Target: DUF6985 domain-containing protein, from Ruminococcus sp.
Target sequence: MDGYYEGDFYSTLFEADMIVTIEDNTYINYAEKCIHNFNSITDSTIKFILEKCIDFFKDMYEQYSDDYDEDCSPENLTADNVLGDYIEGVAINIEKPQNNDISAYQIEFACPIDCPVCIIRNNEIVYIGENTDSSPWDNFDDKEKNYIKE
Starting binder sequence: GLSLADAMRIINAFNREYIEEQLEEGKGTEEELKKEAREVKREILRYLYRNGILPSDFEFENFEEFLKSIPEDKLSEELRQKMLDFYRRENQ

No laboratory measurement stands behind what follows: the structures and the binding outcomes alike are computed predictions.

## Round 1: Y49I

Assessed Y49I; the binder is predicted to underperform the incumbent, which stays in place. Tyr49 sits on the binder's second helix, where it packs against Ile19, Thr21, Val90 and Ala91 of the target and hydrogen-bonds to the target's Asn93. With Ile49, the model no longer settles on a clear placement at the interface. Ile is nonpolar but has neither an aromatic ring nor a hydroxyl, so losing one or both probably hurts.

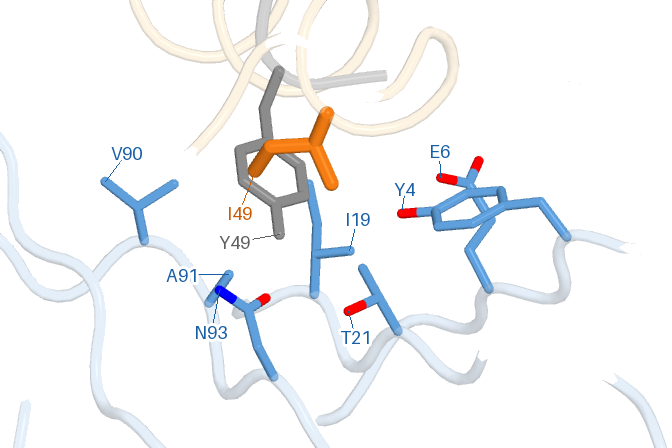
Y49I, with the old side chain in gray, the new one in orange and target residues, including Ile19, Val90, Ala91 and Asn93, in blue. Each close-up shows one of several predicted models, with close polar atoms joined by dashes; the text goes by what most predictions agree on, which may be fewer bonds.

## Round 2: K41D+R50L

The K41D+R50L variant is predicted to bind less strongly, so the incumbent stays. Both positions are on the binder's second helix. Lys41 hydrogen-bonds to the backbone of the target's Gly84; Arg50 forms salt bridges with the target's Glu6 and Asp8 and packs on its Ile19. Neither replacement has a contact that can be read with any trust. Asp41 brings a negative charge near acidic target residues, a likely handicap, but the two mutations arrive together and their effects can't be separated.

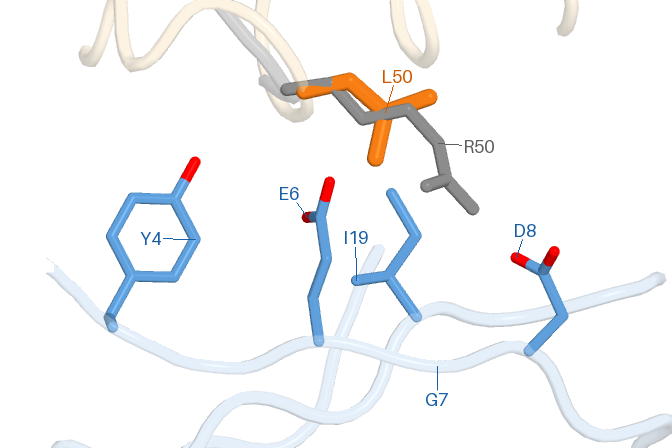
R50L, laid onto the earlier design's pose, with target residues Glu6, Asp8 and Ile19 among those drawn.

## Round 3: E61K+D85E

According to the prediction, E61K+D85E makes the binder worse at holding the target, and the incumbent is kept. Binder residue Glu61 lies in a loop and binder residue Asp85 on the fourth helix; neither has a steady contact with the target beforehand. Afterwards the predicted arrangement is too uncertain to interpret. The contacts therefore offer no explanation for the loss.

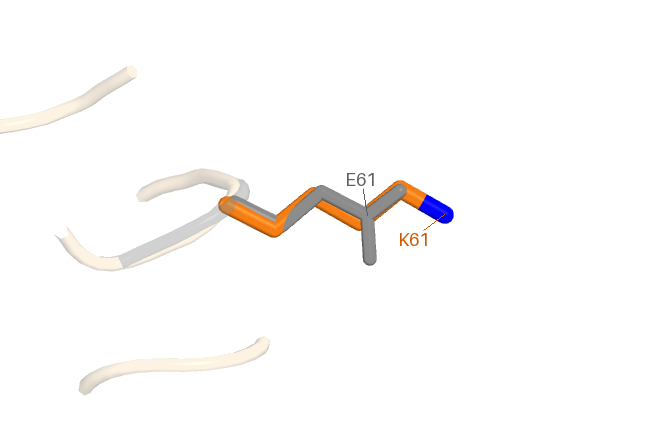
E61K, laid onto the earlier design's pose, with no target residue close enough to be drawn.

## Round 4: K41H

When K41H is applied, contact with the target should weaken; the incumbent carries on. This time position 41 changes alone. The hydrogen bond from Lys41 to the backbone of the target's Gly84 can't be traced in the variant, whose placement is unclear. His is shorter than Lys and mostly uncharged at neutral pH, so it probably suits this acidic neighborhood less well.

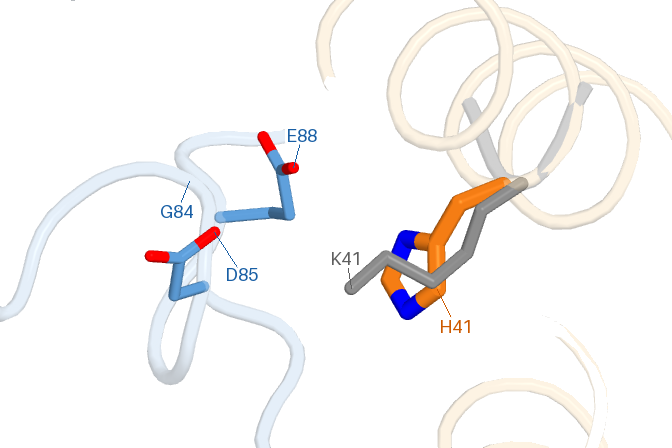
K41H, laid onto the earlier design's pose, with target residues Gly84, Asp85 and Glu88.

## Round 5: E43K+Y49F

Assessed E43K+Y49F; the binder is expected to underperform the incumbent, which remains. Glu43, on the second helix, has no steady target contact. Tyr49 has its packing and its hydrogen bond to the target's Asn93. Phe49 keeps an aromatic ring but lacks the hydroxyl, so that hydrogen bond can't form, which may contribute to the loss. The share due to E43K is unknown, and the model gives no dependable new contacts.

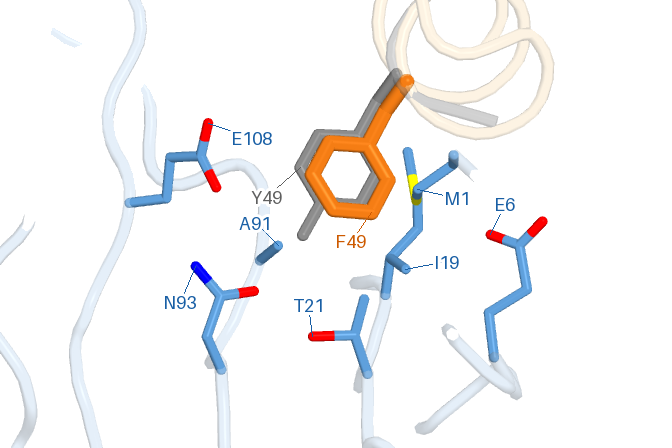
Y49F, with target residues Ile19, Thr21, Ala91, Asn93 and Glu108 among those drawn.

## Round 6: A5R+R50K

The A5R+R50K variant is predicted to bind less strongly, and the incumbent stays. Ala5, on the binder's first helix, packs on the target's Ile113; Arg50 has its salt bridges to the target's Glu6 and Asp8. The variant's interface is poorly defined. Lys50 preserves the positive charge, whereas Arg5 puts a long, charged chain where a small nonpolar one sat, so A5R is the likelier suspect, though nothing here isolates it.

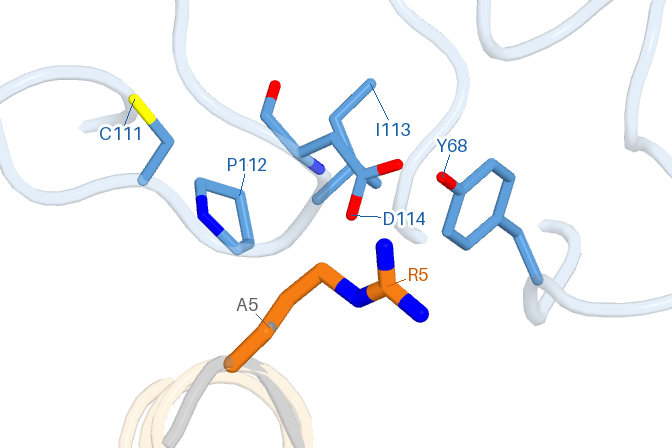
A5R, laid onto the earlier design's pose, with target residues Cys111, Pro112 and Ile113 among those drawn.

## Round 7: R50M

According to the prediction, R50M makes the binder no better or worse at holding the target, and the incumbent is retained. Arg50's salt bridges to the target's Glu6 and Asp8 disappear, while Met50 packs on Glu6 and Ile19. Elsewhere, binder Tyr49 gains packing and a hydrogen bond with the target's Glu108, while Ala5 loses Ile113 and Pro55 loses Glu108. The gains plausibly offset the losses.

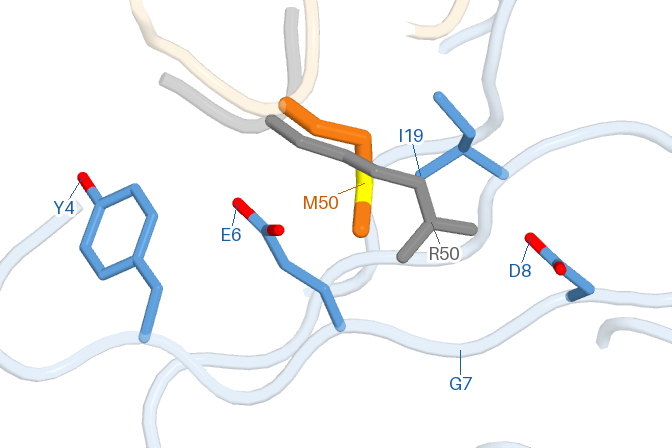
R50M, with target residues Glu6, Asp8 and Ile19 among those drawn.

## Round 8: L45K

When L45K is applied, contact with the target should weaken, so the incumbent stays. Leu45, on the second helix, packs on the target's Glu88 and Ala110. Lys45 has no reliably placed contact. A charged side chain is probably a poor substitute for a nonpolar one beside Ala110, even with an acidic residue nearby.

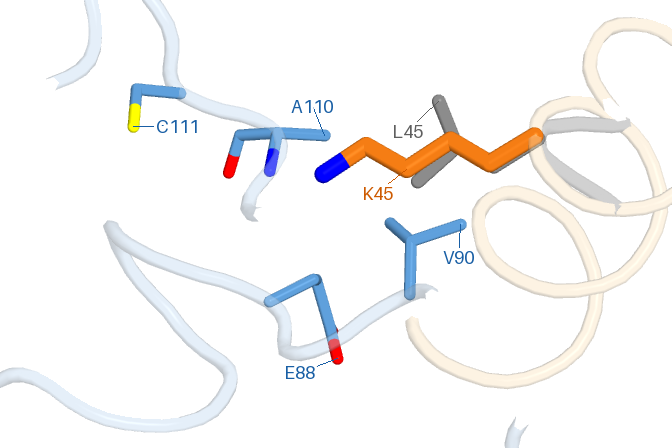
L45K, laid onto the earlier design's pose, with target residues Glu88, Val90, Ala110 and Cys111.

## Round 9: A5I

Assessed A5I; the binder is predicted to underperform the incumbent, which is kept. Ala5 packs on the target's Ile113, and Ile5 remains nonpolar, yet the variant's placement becomes uncertain. Since the character of the side chain is preserved, its extra bulk is the likelier problem.

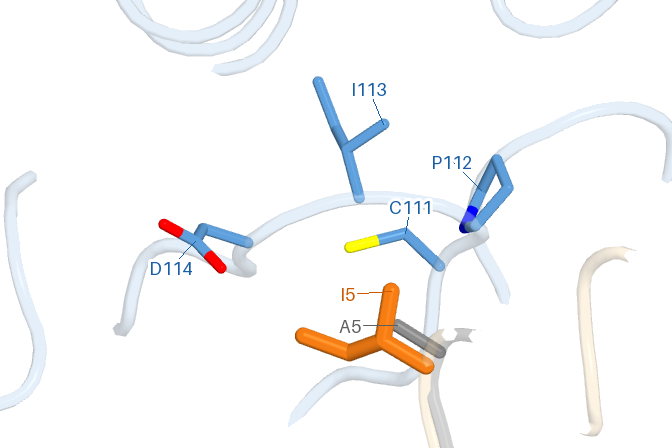
A5I, with target residues Cys111, Pro112, Ile113 and Asp114.

## Round 10: R42Q+R46L

The R42Q+R46L variant is predicted to bind far more strongly, and it becomes the new incumbent. Both residues are on the second helix. Arg42 starts with a salt bridge to the target's Glu88, packing on Ala16 and Glu88, and hydrogen bonds to the backbone of Asp17 and Gly89. Gln42 still hydrogen-bonds to Glu88 and packs on it, and also reaches the backbone of Glu15. Arg46 gives up a salt bridge to Asp8 and a hydrogen bond to the backbone of Asp17; Leu46 packs on Ile19 instead. Binder Met8 gains packing on the target's Ala110 and Cys111, while Arg50 loses its salt bridge to Glu6. Nonpolar Leu46 against Ile19 is a plausible benefit, but the pair shares the credit.

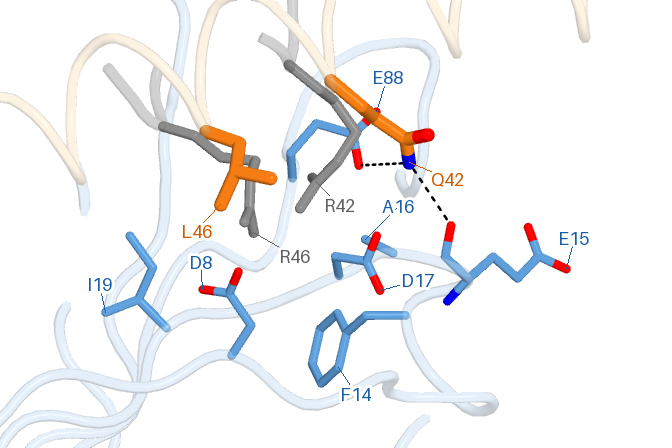
R42Q+R46L, with target residues Asp8, Glu15, Asp17, Ile19 and Glu88 among those drawn.

## Round 11: I11L

According to the prediction, I11L makes the binder better at holding the target, and it joins the incumbent. Position 11, on the first helix, has no steady target contact before or after. Around it, binder Arg9 gains a salt bridge to the target's Asp69 and packing on Asp69 and Asp71, but loses its hydrogen bond to the backbone of Pro112; binder Arg16 loses a salt bridge to Asp71. These mixed shifts don't clearly explain the gain.

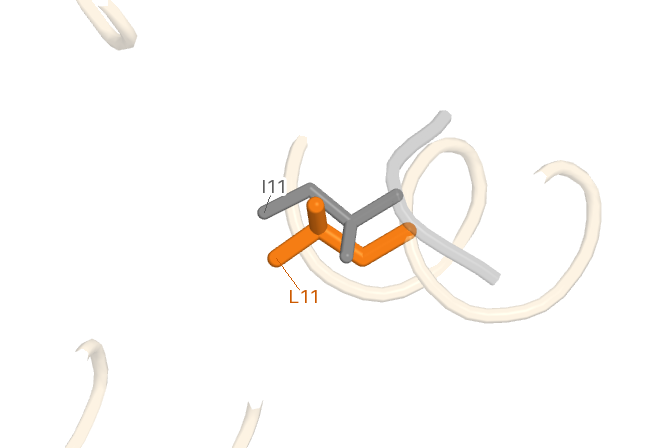
I11L, with no target residue close enough to be drawn.

## Round 12: M8K

When M8K is applied, contact with the target should weaken greatly; the incumbent stays. Met8, on the first helix, packs on the target's Ala110, Cys111 and Pro112. With Lys8, no clear arrangement emerges. A positive charge is probably costly against this largely nonpolar patch.

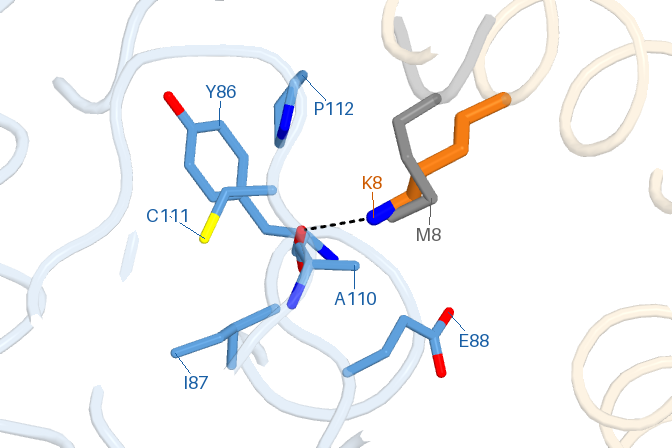
M8K, with target residues Ala110, Cys111 and Pro112 among those drawn.

## Round 13: M8F+P55G

Assessed M8F+P55G; the binder is predicted to outperform the incumbent and takes its place. Phe8 keeps Met8's contacts with the target's Ala110, Cys111 and Pro112 and adds Asp85, Tyr86, Ile87 and Glu88. At loop position 55, a marginal contact with Glu108 gives way to an equally marginal one with Tyr4. Arg9 trades its contacts with Asp69 and Asp71 for a hydrogen bond to the backbone of Pro112, Asn12 gains one to the backbone of Asp85, and Leu4 packs on Ala110. The larger aromatic side chain probably helps by covering more surface, though P55G is not tested apart from it.

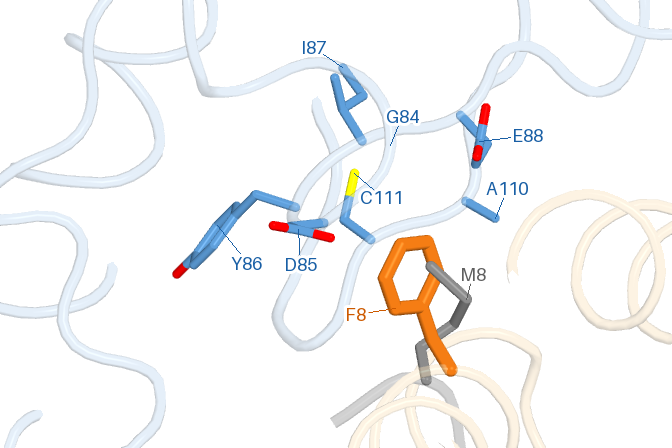
M8F, with target residues Asp85, Tyr86, Ile87, Ala110 and Cys111 among those drawn.

## Round 14: R9M+R38S

The R9M+R38S variant is predicted to bind far less strongly, and the incumbent stays. Arg9, on the first helix, loses its packing on the target's Pro112 and its hydrogen bond to that residue's backbone; Met9 packs on Asp71 and Cys72. Arg38, on the second helix, loses salt bridges to Glu15 and Glu88 and a hydrogen bond to the backbone of Phe14, leaving Ser38 only marginally near Glu88. Binder Lys41 picks up a salt bridge to Glu88, evidently too little to compensate. Removing two positive charges from an acidic surface is a likely cause, with the shares unknown.

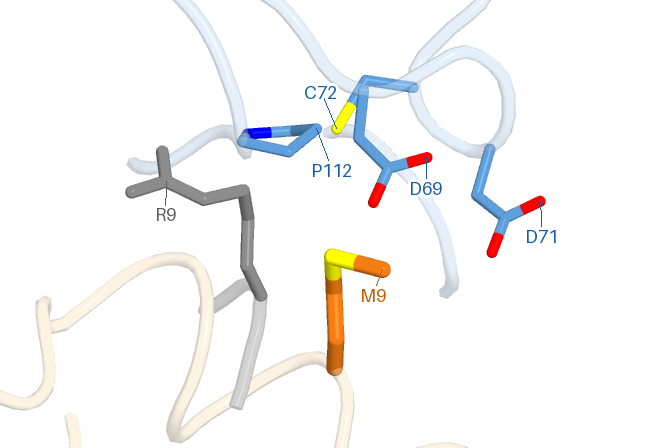
R9M, with target residues Asp69, Asp71, Cys72 and Pro112.

## Round 15: F8R

According to the prediction, F8R makes the binder far worse at holding the target, so the incumbent stays. Arg8 does find partners: a salt bridge to the target's Glu88, hydrogen bonds to the backbone of Tyr86 and Cys111, and packing on Ala110 and Cys111. But Phe8's broader packing is gone, as are Leu4's contact with Ala110 and Arg9's contacts with Pro112. New polar contacts probably don't repay the lost nonpolar ones here.

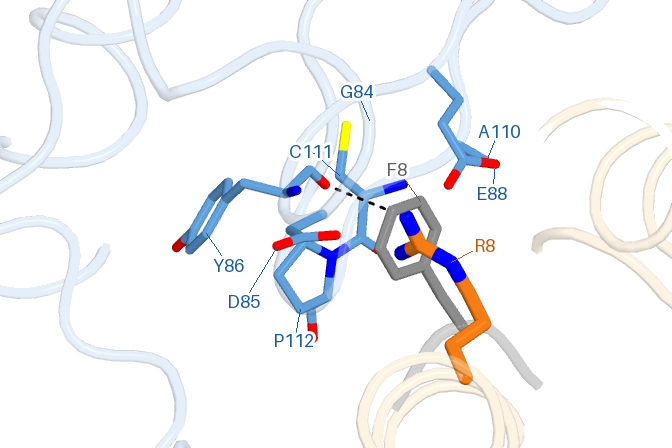
F8R, with target residues Tyr86, Glu88, Ala110, Cys111 and Pro112 among those drawn.

## The best design

The best design overall is the one from round 13, carrying M8F, I11L, R42Q, R46L and P55G. It is predicted to bind far more strongly than the starting binder.

Final binder sequence: GLSLADAFRILNAFNREYIEEQLEEGKGTEEELKKEAREVKQEILLYLYRNGILGSDFEFENFEEFLKSIPEDKLSEELRQKMLDFYRRENQ

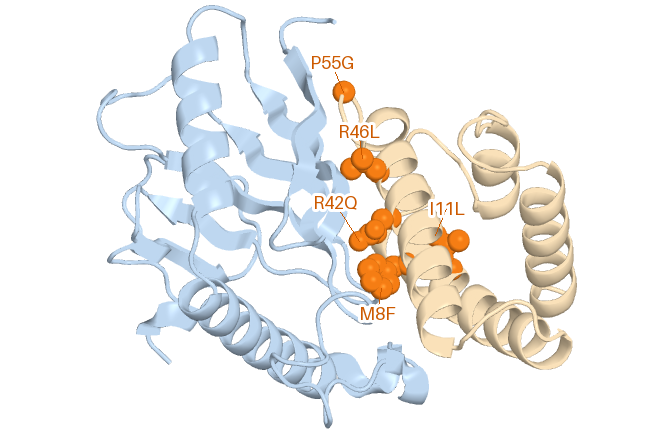
The whole final complex, with the target in pale blue, the binder in pale orange and the side chains that differ from the start as orange spheres.

## What this target wants from a binder

The predictions favor two helices that combine nonpolar packing with well-placed positive charges. On the first, position 8 wants a large nonpolar side chain against the target's Ala110, Cys111 and Pro112. Phe looks best, though it arrives with P55G; Lys and Arg, each tried alone, are both predicted to be far worse. Position 5 favors small Ala: Ile alone is predicted to be worse, as is Arg in a pair.

On the second helix, position 49 favors Tyr, which offers both a ring and a hydroxyl; Ile loses ground alone, Phe only alongside E43K. Position 45 favors Leu over Lys, and position 41 favors Lys over His, with Asp also losing in a pair. Gln42 and Leu46 do very well together, but their separate merits are unknown. Arg9 and Arg38 look worth keeping near the target's acidic residues, although they are only tested jointly. Position 50 is more forgiving: Met matches Arg, while Leu and Lys lose only in company.

The main things to avoid are charge on the nonpolar patch at position 8, extra bulk at position 5, and the assumption that a new salt bridge will pay for lost packing. I11L is a reminder that a residue without steady target contacts can still matter, for reasons the contacts don't reveal.